Biochemist: The target is the ribonuclease P protein component from Verrucomicrobium.

Target sequence: MRFPAARRLRSASEFGRVRTEGTTYPGRYVVLGVLRAGEEAPWRSGLITSRKVGGAVQRNLVRRRLREILRATPLAPGVWLVVIARWKAAGATFDELRTDFQKVAKRAGVLVRENPPAQIQAQAQTRVVREEE

Starting minibinder: HDSPLPLSEEEQRILNALFTLVASLYMAVQQADGEAADELEEIAEEALDRIEKFLEKKEEEAEEEQ

Structural biologist: Every structure and effect on binding here is a computed prediction, not a measurement.

Biochemist: What do the binder mutations Thr20→Pro and Leu48→Ile do?

Structural biologist: Predicted affinity falls. Thr20 hydrogen-bonds to the backbone of target Arg19, while Leu48 rests against target Ile48, Ser50 and Ile84. The mutant cannot be placed reliably, perhaps because proline disrupts the first helix.

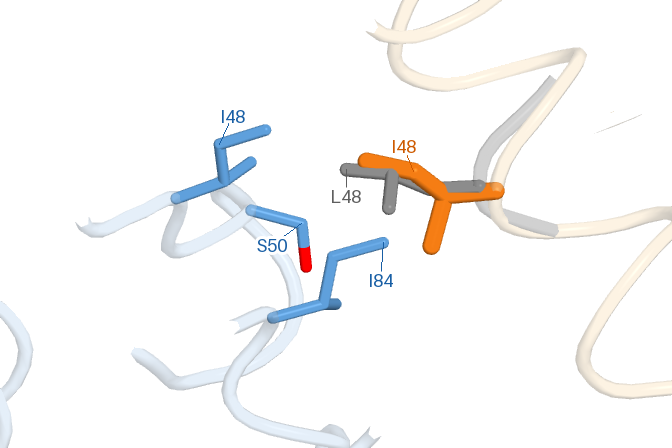
Leu48→Ile is overlaid on the earlier pose, with the old side chain gray, the new one orange, and target Ile48, Ser50 and Ile84 blue. Here and below, any dashes link polar atoms that lie close in one sampled model; a bond that most other predictions lack is treated as absent in the text.

Biochemist: And Thr20→Gly with Leu48→Ile?

Structural biologist: That ranks better and becomes the baseline. Gly20 only grazes target Arg19, and binder Ile48 meets target Ser50, so the sparser contacts don't explain the gain. With Leu48→Ile in both mutants, glycine is clearly favored over proline.

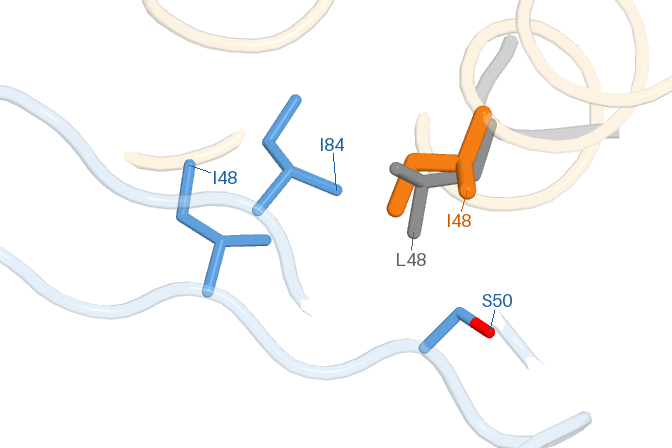
Leu48→Ile is shown beside target Ile48, Ser50 and Ile84.

Biochemist: What about Glu52→Asp and Leu55→Phe?

Structural biologist: Predicted affinity drops sharply. Glu52 forms a salt bridge with target Arg86 and a hydrogen bond to the Trp87 backbone, while Leu55 nestles against target Pro26 and Arg86. The mutant's placement is uncertain; shorter reach or added bulk could be responsible.

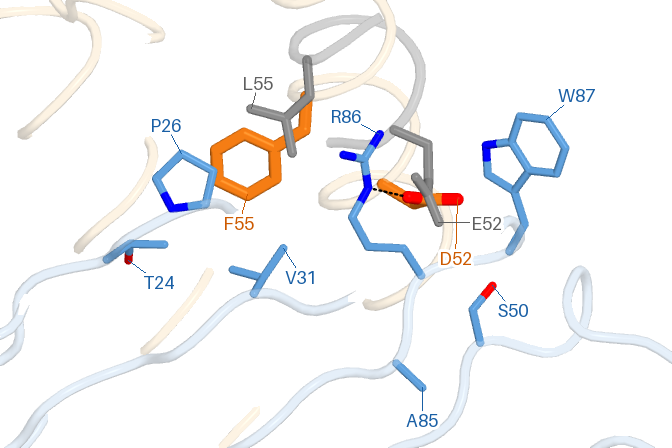
Glu52→Asp and Leu55→Phe appear with target Pro26, Arg86 and Trp87.

Biochemist: How do Asp2→Pro, Leu7→Phe and Leu15→Gln fare?

Structural biologist: They rank far worse, with no dependable binding geometry. In the baseline, Asp2 pairs with target Lys103, Leu7 skims target Pro26, and Leu15 covers target Thr24 and Pro26. Polar glutamine may suit that patch poorly.

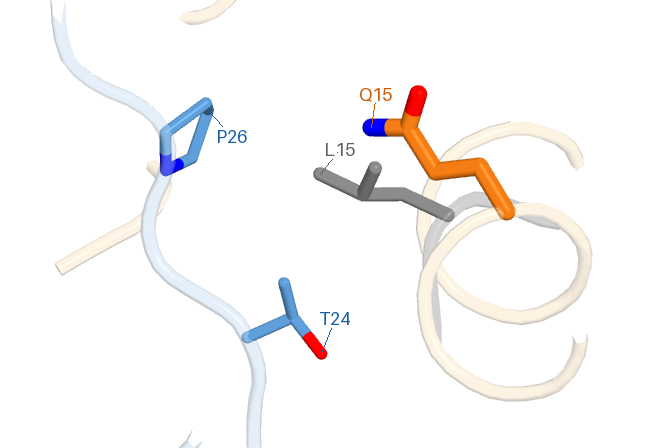
Leu15→Gln is overlaid on the earlier pose near target Thr24 and Pro26.

Biochemist: Suppose the binder takes Tyr26→Pro, Ile48→Thr and Leu55→Ile?

Structural biologist: That is expected to reduce affinity greatly. Positions 48 and 55 keep their partners. Binder position 26 still touches target Ile48 but loses target Phe15 and a hydrogen bond to the Leu47 backbone. Binder Glu41 also loses its salt bridge to target Arg51. Proline may distort the helix as well as removing the ring.

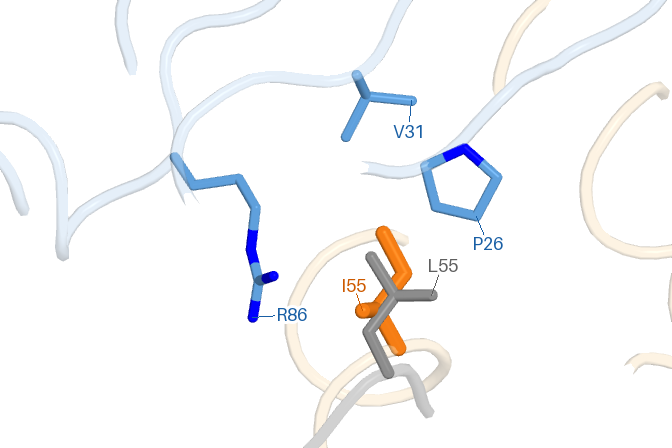
Leu55→Ile is shown with target Pro26, Val31 and Arg86.

Biochemist: What happens with Gln12→Asn, Glu41→Phe and Glu45→Ala?

Structural biologist: The mutant ranks far worse and cannot be confidently positioned. Gln12 normally bonds to the backbone of target Thr24, while both glutamates engage target Arg51. Removing two acids beside that arginine is plausibly costly.

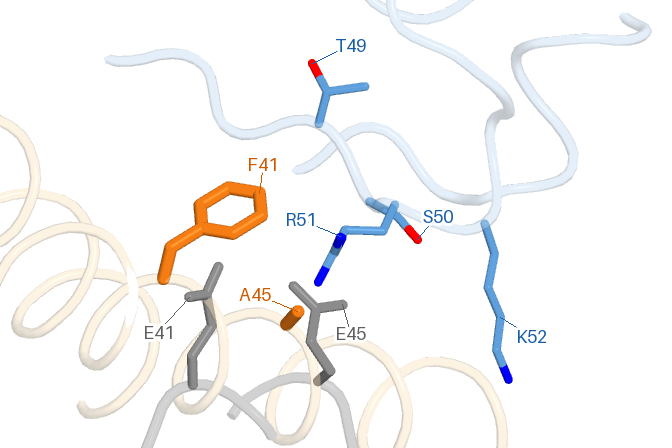
Glu45→Ala and Glu41→Phe appear beside target Ser50, Arg51 and Lys52.

Biochemist: And Ala23→Ile, Gln30→Arg and Glu42→Arg?

Structural biologist: Predicted affinity rises, and all three carry forward. Ala23 hardly reaches the target, whereas isoleucine contacts its Phe15, Val18, Arg19 and Val82, apparently filling a largely hydrophobic hollow. Arg30 adds a hydrogen bond to the backbone of target Arg10, so the credit may be shared. Position 42 still has no steady partner, and binder Met27 loses target Ser11.

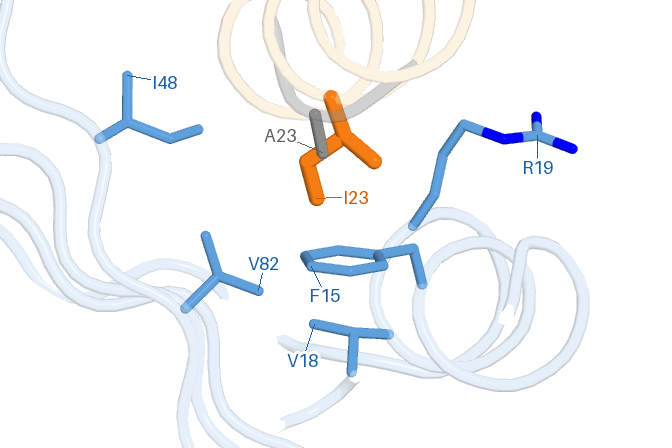
Ala23→Ile is shown among target Phe15, Val18, Arg19 and Val82.

Biochemist: What of Pro6→Ile, Val22→Ala and Glu52→Asp?

Structural biologist: Predicted affinity is essentially unchanged, so the baseline stays. Position 6 remains unengaged, and Ala22 retains only a light touch on target Ile84. Asp52 keeps the bridge to target Arg86 but loses the Trp87 backbone bond. That tolerance suggests Leu55→Phe was the larger problem in the earlier pairing.

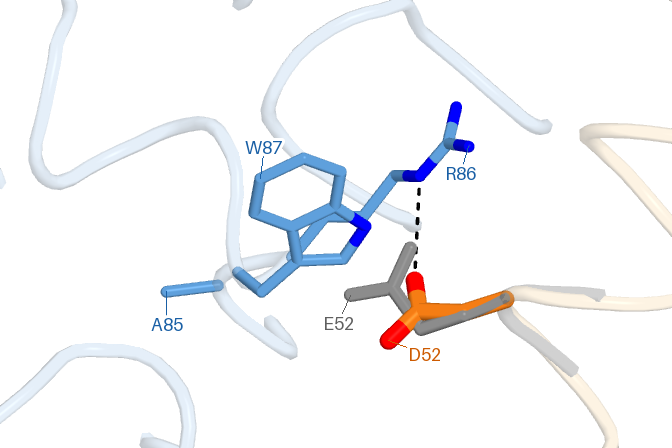
Glu52→Asp appears with target Ala85, Arg86 and Trp87.

Biochemist: How about Asn16→Arg, Gly20→Val and Ile23→Ala?

Structural biologist: This mutant ranks worse. Arg16 loses asparagine's hydrogen bonds to target Thr24, and Ala23 keeps only target Phe15. Binder Gln12 and Arg30 also lose their bonds to the target backbone. Val20 gains packing against target Arg19, seemingly too little to compensate.

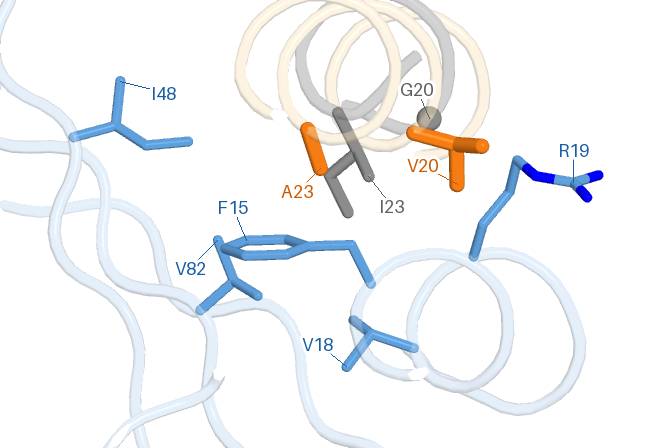
Ile23→Ala and Gly20→Val are shown near target Phe15, Val18, Arg19 and Val82.

Biochemist: What do Leu15→Phe, Glu52→Arg and Glu56→Val give?

Structural biologist: A large fall in predicted affinity, with no trustworthy pose. Leu15 ordinarily sits on target Thr24 and Pro26, and both glutamates hydrogen-bond to target Trp87. Arg52 would also put positive charge beside target Arg86, which may repel it.

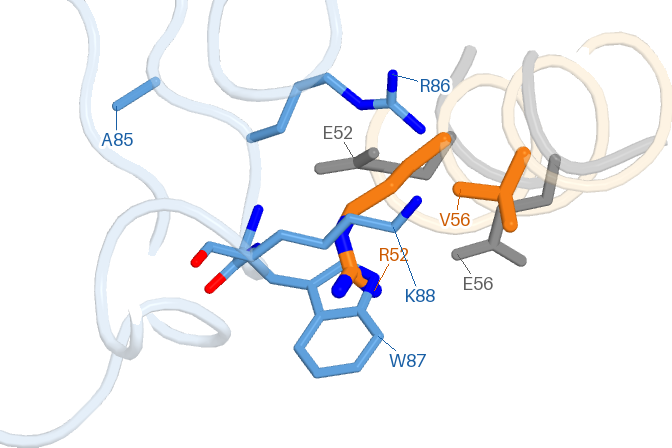
Glu52→Arg and Glu56→Val are overlaid on the earlier pose beside target Arg86, Trp87 and Lys88.

Biochemist: And Asn16→Ser, Phe19→His and Glu52→Asn?

Structural biologist: They rank far worse, leaving the binding mode unresolved. Binder Phe19 lies against target Thr24, Val31, Leu32, Gly33, Val82 and Ile84, a mostly nonpolar surface that probably suits histidine less well. The other mutations endanger the hydrogen bonds to target Thr24 and remove the charge paired with target Arg86.

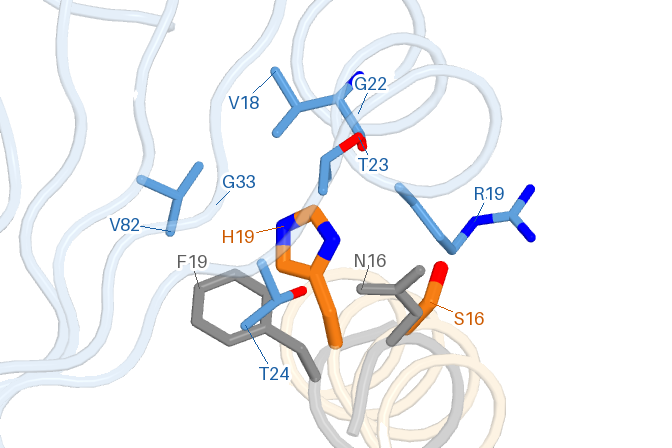
Phe19→His and Asn16→Ser are overlaid on the earlier pose near target Thr24, Gly33 and Val82.

Biochemist: Where do Pro4→Ala, Tyr26→Gln and Leu55→Arg land?

Structural biologist: Far below the baseline in predicted affinity. The original residues lean on target Arg107, Ile48, and the Pro26 and Arg86 pair, respectively. The new contacts are uncertain, but lost nonpolar packing and repulsion from target Arg86 could both contribute.

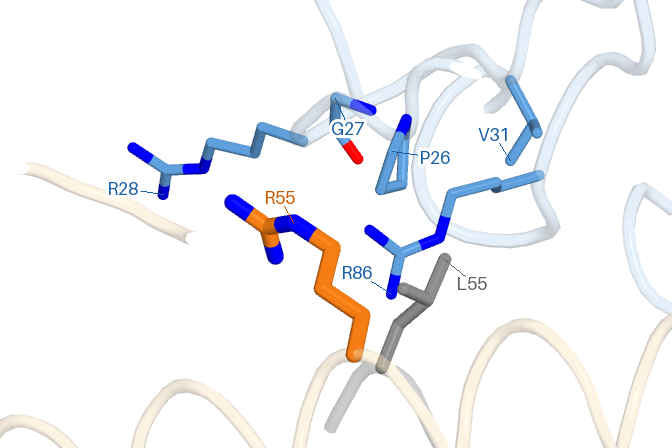
Leu55→Arg is shown with target Pro26, Arg28 and Arg86.

Biochemist: What about Ile51→Ser, Leu55→Ser and Glu59→Gln?

Structural biologist: These are expected to reduce affinity substantially, and no clear pose emerges. Ile51 brushes target Val31 and Ile84, Leu55 covers target Pro26, and Glu59 bridges target Arg86 and Lys88. Serines probably leave that surface poorly covered, and neutral glutamine cannot form salt bridges.

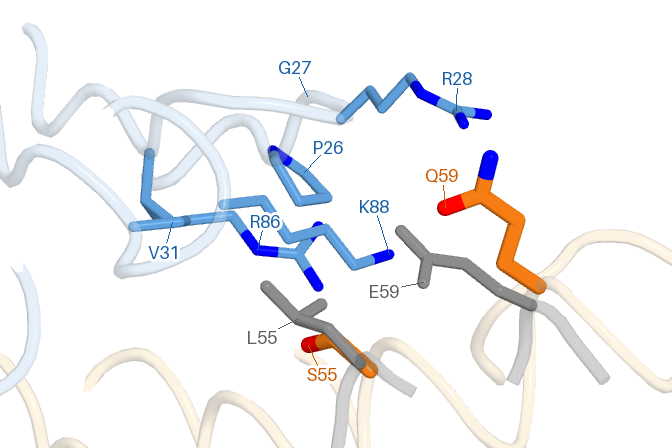
Glu59→Gln and Leu55→Ser are overlaid on the earlier pose beside target Pro26, Arg86 and Lys88.

Biochemist: How do Leu21→Glu, Ala44→Met and Glu45→Asp compare?

Structural biologist: They are expected to enhance affinity and join the baseline. Met44 reaches target Ile48, where alanine has no steady contact. Asp45 gives up a hydrogen bond to target Ser50 but gains a salt bridge with target Arg51, while still bonding to its backbone. Either gain could matter; position 21 stays unengaged.

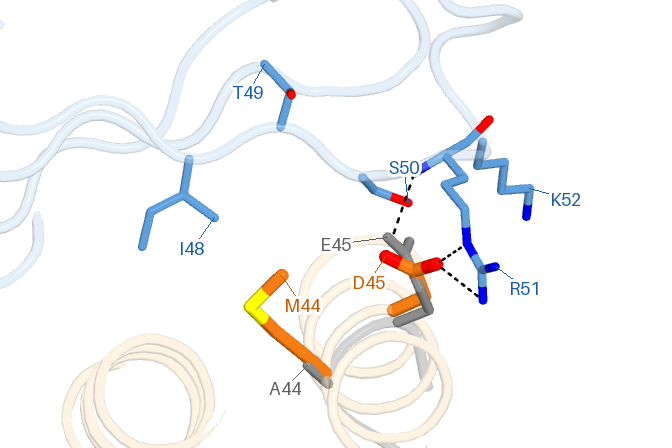
Glu45→Asp and Ala44→Met appear with target Ile48, Ser50 and Arg51.

Biochemist: And Leu5→Ile with Asp38→Glu?

Structural biologist: The mutant ranks about the same and isn't kept. Neither original residue has a steady partner. Ile5 now meets target Pro26 and Glu38 grazes target Arg51, without evident benefit.

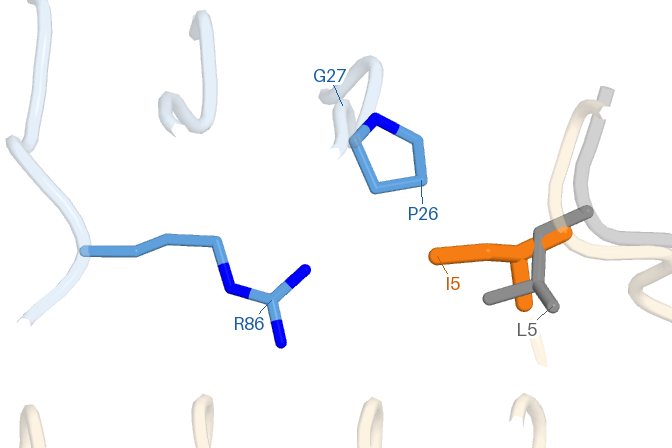
Leu5→Ile is shown near target Pro26, Gly27 and Arg86.

Biochemist: What if Asp2→Pro accompanies Leu5→Ile and Asp38→Glu?

Structural biologist: Predicted affinity again holds level, and the baseline stands. Pro2 loses a faint contact with target Lys103, Ile5 meets target Pro26, and Glu38 bridges to target Arg51. Since Asp2→Pro is tolerated here, the earlier drop involving it more likely reflects Leu7→Phe or Leu15→Gln.

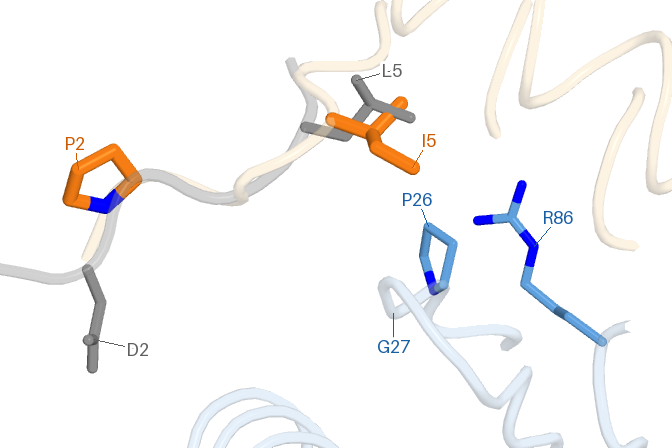
Asp2→Pro and Leu5→Ile appear near target Pro26, Gly27 and Arg86, with the old binder overlaid on the new pose.

Biochemist: Which design ranks best overall?

Structural biologist: The one combining Thr20→Gly, Leu21→Glu, Ala23→Ile, Gln30→Arg, Glu42→Arg, Ala44→Met, Glu45→Asp and Leu48→Ile. It ranks far better than the start, with a confidently predicted interface.

Its sequence: HDSPLPLSEEEQRILNALFGEVISLYMAVRQADGEAADELERIMDEAIDRIEKFLEKKEEEAEEEQ

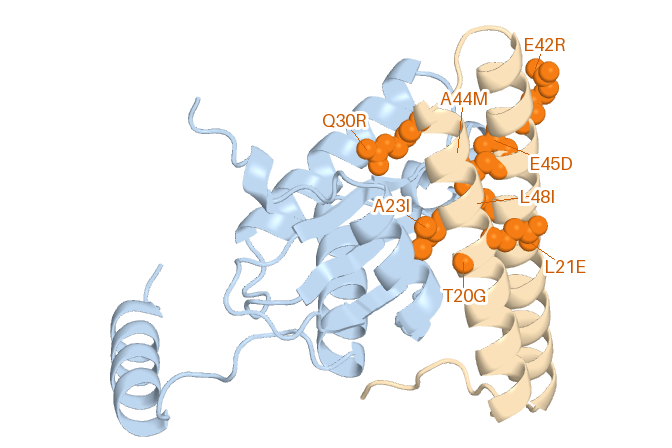
The final complex shows the target in pale blue and the binder in pale orange, with side chains that differ from the start as orange spheres.

Biochemist: So what does this target want from a binder?

Structural biologist: The predictions favor a hydrophobic center with polar edges, although grouped mutations leave individual roles tentative. On the binder's first helix, that means aromatic Phe19 and Tyr26, aliphatic Leu15 and Ile23, and Gln12 and Asn16 hydrogen-bonding to target Thr24. On the second, it means nonpolar Met44 and Leu55, with acids at 45, 49, 52 and 59 facing target Arg51, Lys52, Arg86 and Lys88.

They disfavor proline within the first helix, polar replacements at the main hydrophobic contacts, and removing or reversing those negative charges. Extra peripheral contacts from binder positions 5 and 38 appear to add little.